The starting design was a 74-residue helical minibinder, modelled with its first and third helices against a DUF1874 domain-containing protein from Archaea. All structures and binding outcomes here were computed, and none was measured.

Target: MARYLLSALITPFPPTENKATFEIERISLPTAKRWVEEGFVSAVGHESTASLLATLLGVEVPVNRVQVFLKPNDEALAVQFLVRLQEGQVLTLHQLVQLYDEGKIQFVLIRRLV

Starting binder: QKFSEKELARMMLNMVLEIRDEGPGSLSDERFKRYKELQQIIKENSGNLSEKYKEDYKYFNEVVDKYFAERAAQ

The predicted pose of the binder on its target:
């Protein structure tokens, strides 16, 4: 059972399979922080994104350019920004707080059931 | 102590969001004291903040100082 950190809401599953069932739940930032404290494998491929997620979640986020395939019982935390961010964009503290207050930073727990 | 600018940025964000999440009047005296101590730690290490964090530090202090003033007036 693997636990991944994702920088986008995606549900990739092995290319040798034709069907998968996922449970997807929007969770709070405090709940996301507790989830990452239990350990995870980073699938965040850009330094700017990793730095942003590390600031939000309060943990180290390594850059790790890997293809993730979610197998049954795997979990992932996806951090989704509901605004368009330019690649490499640096957000100020004020900008992050505004996005958070507007509900534009979503934390989504993904669990593959089957 | 030796806090990197990345660590200081995390501390500032976490503190601002925690203050917003706790709601007015629910903050215990112990947690209020801890937030004041954290602000002081950040101030003591603010020399480690590069120019790109200068506006962040200003914003952080404005939010926290306003919160402390409102709490103290109760």
């Amino acid at each position: 059972m693997a636990r991944y950190l994702l920088s986008a809401l995606i549900t990739p599953f092995p290319p040798t399979e034709n069907k998968a069932t996922f449970e997807i739940e929007r969770i709070s930032l405090p709940t996301a922080k507790r989830w990452v404290e239990e350990g995870f494998v980073s699938a965040v491929g850009h330094e700017s994104t990793a730095s942003l997620l590390a600031t939000l979640l309060g943990v180290e986020v390594p850059v790790n350019r890997v293809q993730v395939f979610l197998k049954p019982n795997d979990e992932a935390l996806a951090v989704q920004f509901l605004v368009r961010l330019q690649e490499g964009q640096v957000l100020t503290l004020h900008q992050l707080v505004q996005l958070y207050d507007e509900g534009k930073i979503q934390f989504v727990l993904i669990r593959r059931l089957v | 102590q030796k806090f990197s600018e990345k660590e200081l940025a995390r501390m500032m964000l976490n503190m601002v969001l925690e203050i917003r999440d706790e709601g007015p009047g629910s903050l215990s005296d112990e947690r209020f004291k801890r937030y004041k101590e954290l602000q002081q730690i950040i101030k003591e290490n603010s020399g480690n903040l590069s120019e790109k964090y200068k506006e962040d530090y200003k914003y952080f202090n404005e939010v926290v100082d306003k919160y402390f003033a409102e709490r103290a007036a109760q």

On the binder's first helix, Arg10 lay against target Thr55, and Leu13 touched Thr55, Leu56, Leu93 and Leu96. Binder Asn14 hydrogen-bonded to target Lys33, while Val16, Leu17 and Arg20 gathered around target Val97. From the third helix, Asp56 and Tyr59 met the target around Leu93. Each trial made one change to the template, meaning the best design so far.

The first trial, L17V, was expected to weaken binding. Binder Leu17, on the first helix, had rested against target Leu29, Val97 and Tyr100, and the variant could not be placed reliably. Valine is shorter and may not have reached that hydrophobic patch.

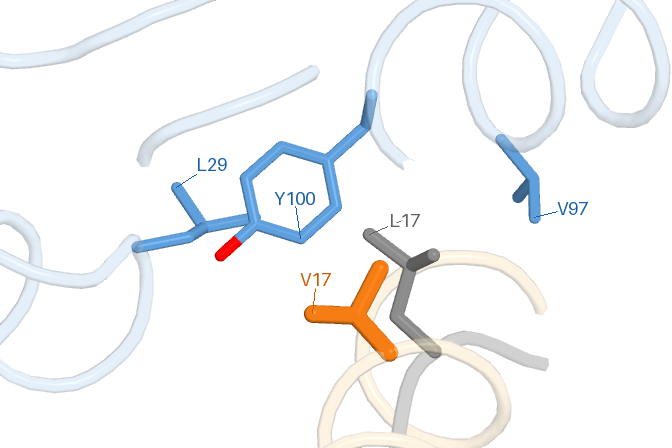
L17V near target Leu29, Val97 and Tyr100, with the old side chain gray, the new one orange and the target's residues blue. These views use one predicted model apiece and draw its polar contacts as dashes; the text follows the consensus of the predictions, so the two can differ.

Y59S was likely a setback. The ring of binder Tyr59 had covered target Leu93 and His94, something a small serine could hardly do. The variant's position on the target was uncertain, so that explanation is an inference.

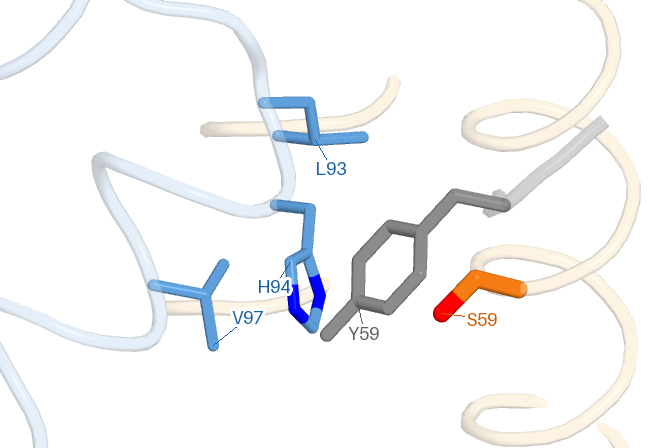
Y59S beside target Leu93, His94 and Val97.

Variant D56N was predicted to lower affinity. Binder Asp56 had touched target Thr92 and Leu93 and hydrogen-bonded to the Leu93 backbone. No dependable pose emerged with asparagine. The two are similar in size, which suggests that the charged carboxylate, a strong hydrogen-bond acceptor, mattered.

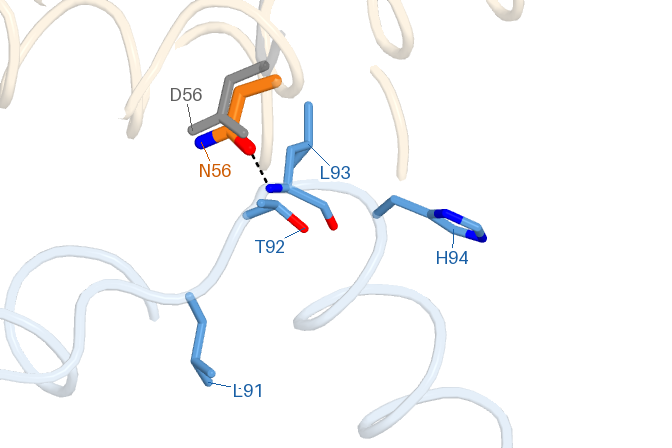
D56N beside target Thr92, Leu93 and His94.

With R20K in the binder, binding was predicted to improve. Lysine, like arginine, lay against target Val97 and Asp101 and formed a salt bridge with Asp101, so the contacts do not explain the gain. Lys20 joined the template.

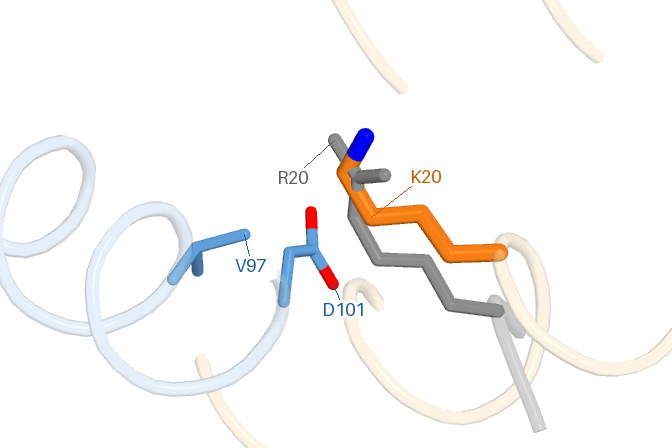
R20K with target Val97 and Asp101.

L17N was expected to weaken binding greatly. In this template binder Leu17 touched target Val97 and Tyr100, whereas the variant had no trustworthy placement. A polar amide was probably a poor partner for those greasy surfaces.

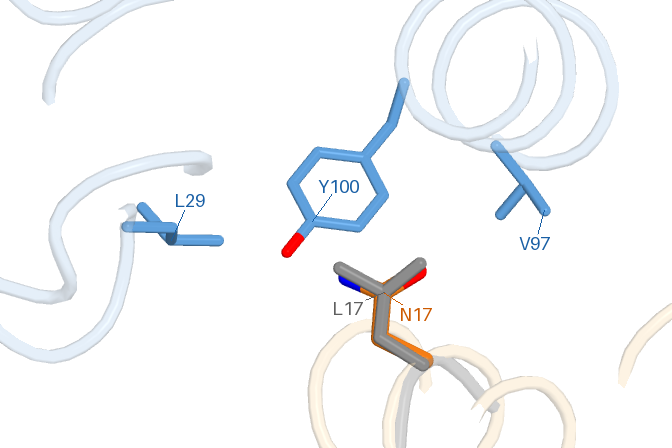
L17N, laid onto the earlier design's pose, near target Leu29, Val97 and Tyr100.

L13V was likely a large improvement. Binder Leu13 had been touching target Thr55, Leu56 and Leu93. Valine kept Thr55 and Leu93 and traded Leu56 for Leu96, while binder Arg10 gained a hydrogen bond to Thr55. The smaller side chain may have let the helix settle more snugly. Val13 was carried forward alongside Lys20.

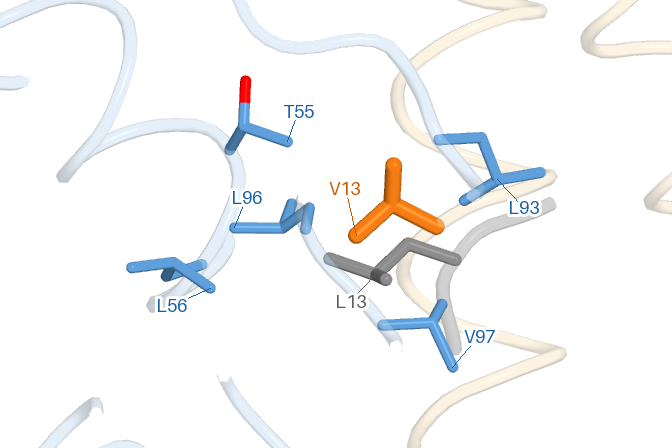
L13V among target Thr55, Leu56, Leu93 and Leu96.

Variant L17I was computed to lower affinity sharply. Isoleucine retained leucine's contacts with target Leu29 and Tyr100 but missed Val97. Binder Tyr59 also lost Val97, and Arg10 lost its hydrogen bond to Thr55. Because the two residues are isomers, shape was the probable cause: isoleucine branches next to the backbone, leucine one carbon farther out.

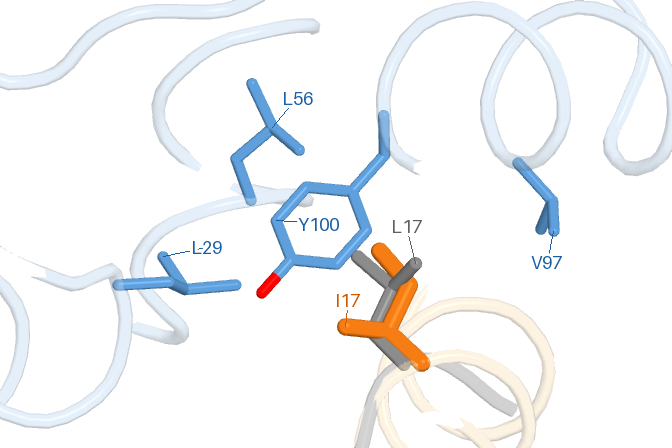
L17I with target Leu29, Val97 and Tyr100.

If N14H was introduced, binding was predicted to weaken. By now binder Asn14 only grazed target Lys33, Thr55 and Leu56. Histidine hydrogen-bonded to the backbone of Thr55 and Gly58 and leaned on Gly58, though it left Lys33 unengaged. These contacts do not readily explain the loss, a reminder that new hydrogen bonds need not help.

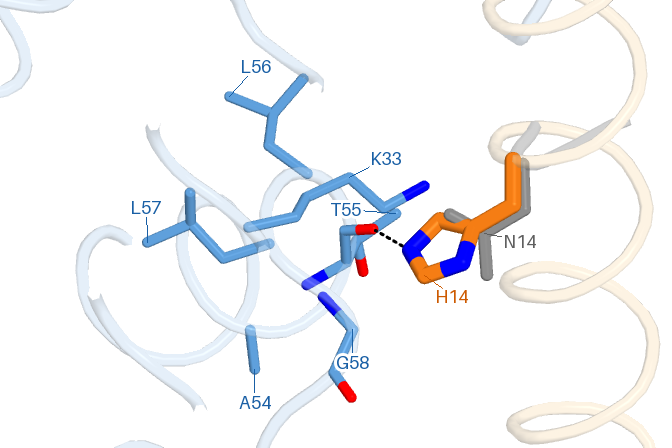
N14H near target Lys33, Thr55 and Gly58.

L17V, now tried on the template carrying Val13 and Lys20, was expected to weaken binding severely. Binder Leu17 had bridged target Leu29, Val97 and Tyr100, and valine again left the pose unresolved. Being both short and branched near the backbone, it probably fitted that patch poorly.

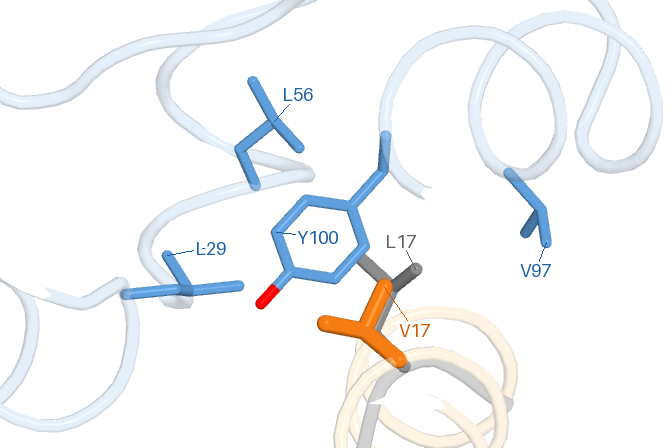
L17V near target Leu29, Leu56, Val97 and Tyr100.

N14Q was likely an improvement. Where binder Asn14 had made only glancing contact, glutamine hydrogen-bonded to target Lys33 and to the backbone of Thr55 and Leu56. Its extra methylene apparently brought the amide within reach, with the oxygen able to accept from lysine and the nitrogen able to donate to backbone carbonyls. Gln14 entered the template.

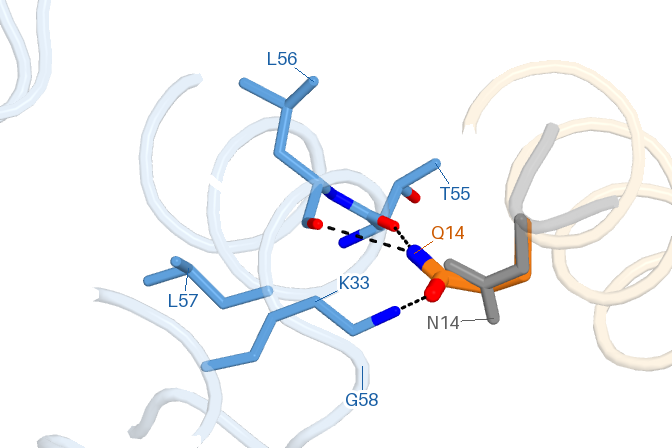
N14Q with target Lys33, Thr55 and Leu56.

Variant V13Y was predicted to lower affinity substantially. Tyrosine kept valine's contacts with target Thr55, Leu93 and Leu96, adding Thr92 and a hydrogen bond to the Leu93 backbone. Its binder neighbors shifted, however: Arg10 came away from Thr55, Val16 swapped Val97 for Leu93, and Lys20 fitted less closely against Asp101. The bulky ring probably displaced the helix, consistent with valine's earlier advantage over leucine.

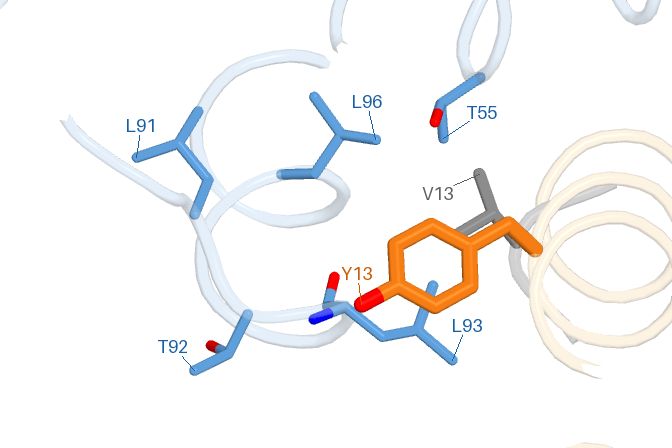
V13Y among target Thr55, Thr92, Leu93 and Leu96.

With K20R restoring the original residue, binding was predicted to weaken. Arginine kept the contact with target Val97 and the salt bridge to Asp101. Elsewhere, binder Arg10 lost its contact with Thr55, while Gln14 picked up Gly58 and Val16 picked up Leu93. Lysine was thus favored in both backgrounds, though the local contacts gave no clear reason.

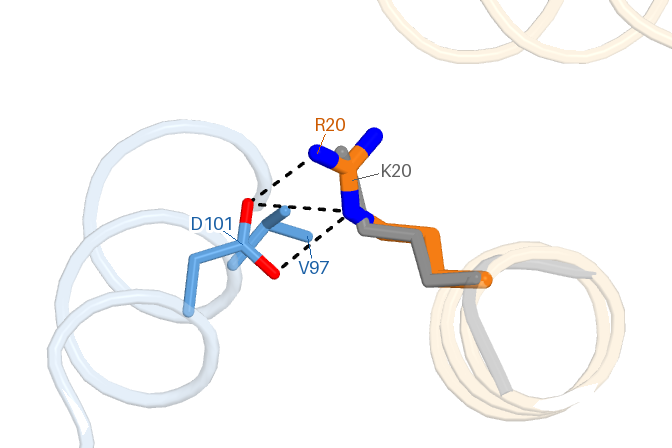
K20R with target Val97 and Asp101.

K20N was expected to weaken binding markedly. Asparagine managed a hydrogen bond to target Asp101 but gave up lysine's salt bridge and its contact with Val97. Binder Asp21 also lost Pro30, and Tyr59 lost Val97. The position seemed to need both length and positive charge, which lysine and arginine share.

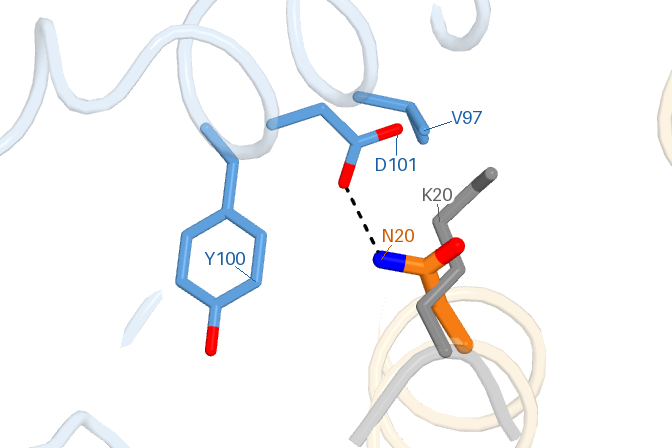
K20N near target Val97, Tyr100 and Asp101.

D56A was likely a major setback. Alanine still touched target Leu93 but lost aspartate's backbone hydrogen bond and its contact with Thr92, and binder Arg10 slipped off Thr55. Taken with D56N, this pointed to a carboxylate anchoring the third helix, plausibly by accepting a bond from an exposed backbone NH where the target's helix begins.

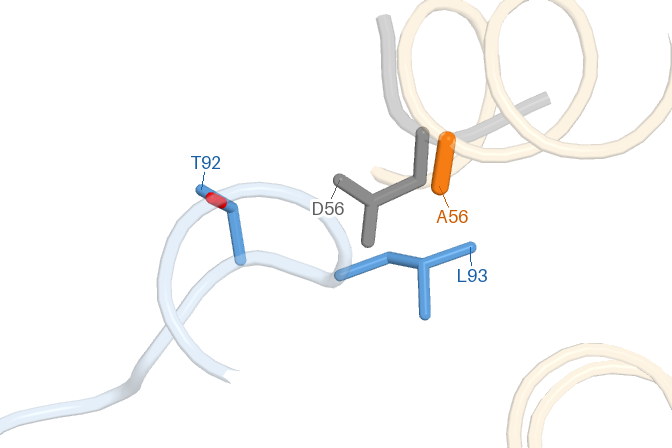
D56A beside target Thr92 and Leu93.

Variant Q14E was computed to lower affinity steeply. Glutamine's hydrogen bonds to target Lys33 and the Thr55 and Leu56 backbone vanished, and glutamate merely brushed Thr55 and Gly58. An acid might look attractive near a lysine, but a carboxylate cannot donate hydrogen bonds and was probably repelled by the backbone carbonyls.

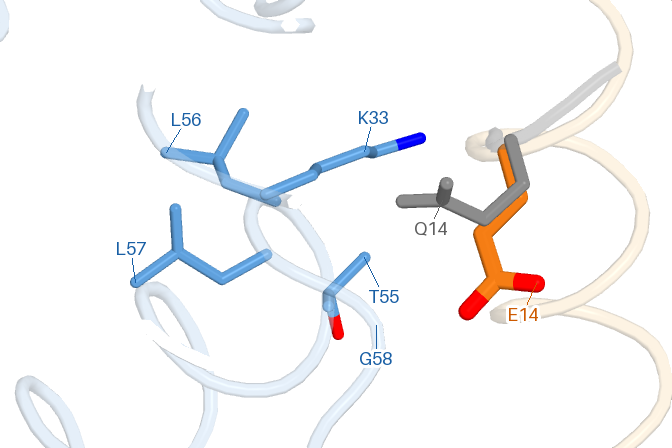
Q14E near target Lys33, Thr55, Leu56 and Gly58.

If D21L was introduced, binding was predicted to weaken greatly. Binder Asp21, on the first helix, had sat against target Pro30 and Tyr100 and hydrogen-bonded to the tyrosine. Leucine touched both but could not make that bond, suggesting that the polar interaction was worth more here than added hydrophobic surface.

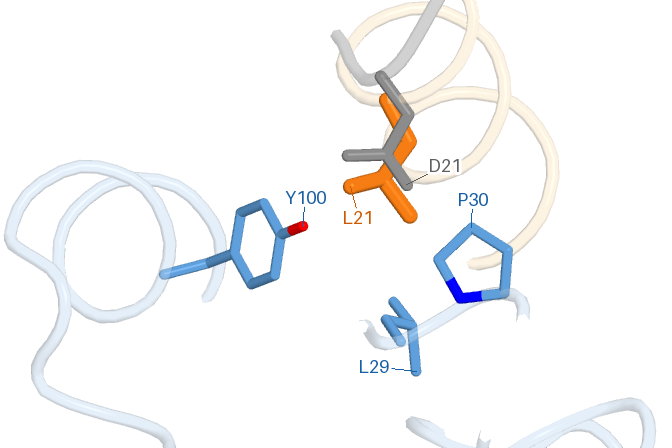
D21L with target Pro30 and Tyr100.

E18R was expected to weaken binding. Binder Glu18, also on the first helix, had formed a salt bridge with target Lys33. Arginine put a positive charge close to that lysine instead, presumably turning attraction into repulsion.

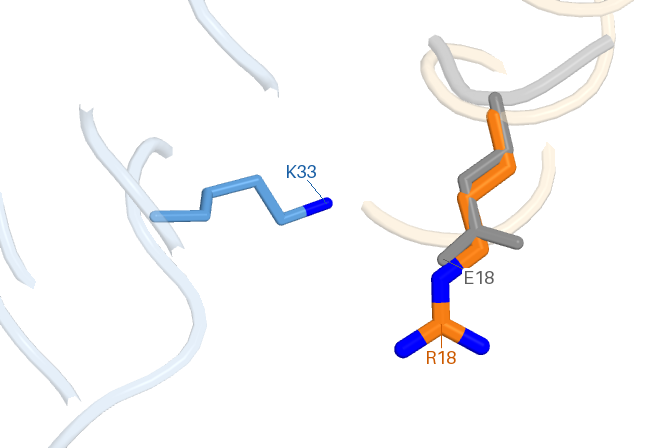
E18R facing target Lys33.

Y59H was likely a large setback. In this template binder Tyr59 spanned target Leu93, His94 and Val97, but histidine reached only His94. As with serine, a smaller, more polar side chain probably left the hydrophobic residues uncovered.

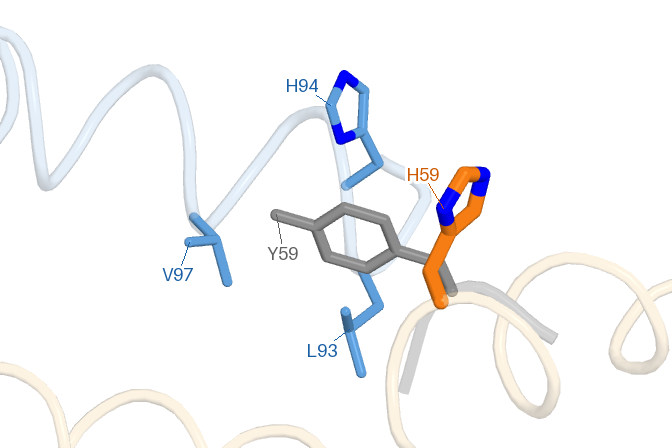
Y59H beside target Leu93, His94 and Val97.

The best design overall carried R20K, L13V and N14Q. It was predicted to bind far better than the start, and its interface was modelled with confidence.

Final binder: QKFSEKELARMMVQMVLEIKDEGPGSLSDERFKRYKELQQIIKENSGNLSEKYKEDYKYFNEVVDKYFAERAAQ

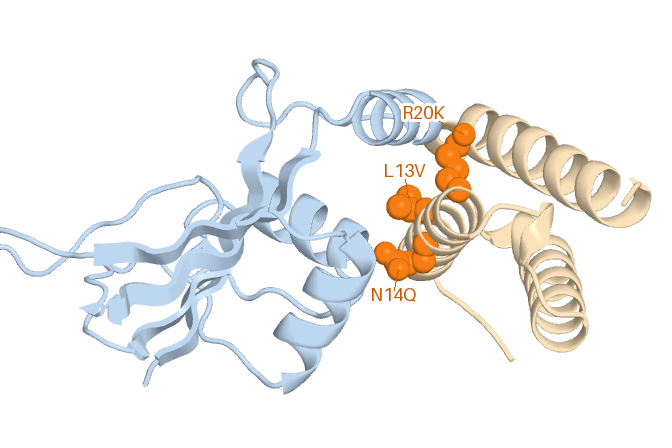
The whole final complex, with the target pale blue, the binder pale orange and the side chains that differ from the start as orange spheres.

On this target, the predictions favor closely fitted hydrophobic side chains flanked by specific polar partners. Binder position 13 wants a compact valine against target Thr55, Leu93 and Leu96. Position 17 wants leucine against target Leu29 and Tyr100, and position 59 a large ring such as tyrosine across Leu93, His94 and Val97.

Around these, the predictions favor binder Gln14 for target Lys33 and the Thr55 and Leu56 backbone, with Glu18 also pairing with Lys33. They favor Lys20 for target Asp101, Asp21 for Tyr100, and Asp56 for the Leu93 backbone. Binder Arg10, which met target Thr55 and Glu60, and Val16, against Val97, completed the final interface but were never varied.

The changes predicted to hurt were bulk at 13, histidine or an acid at 14, valine, isoleucine or a polar amide at 17, positive charge at 18, a short neutral residue at 20, loss of the carboxylate at 21 or 56, and a smaller side chain at 59.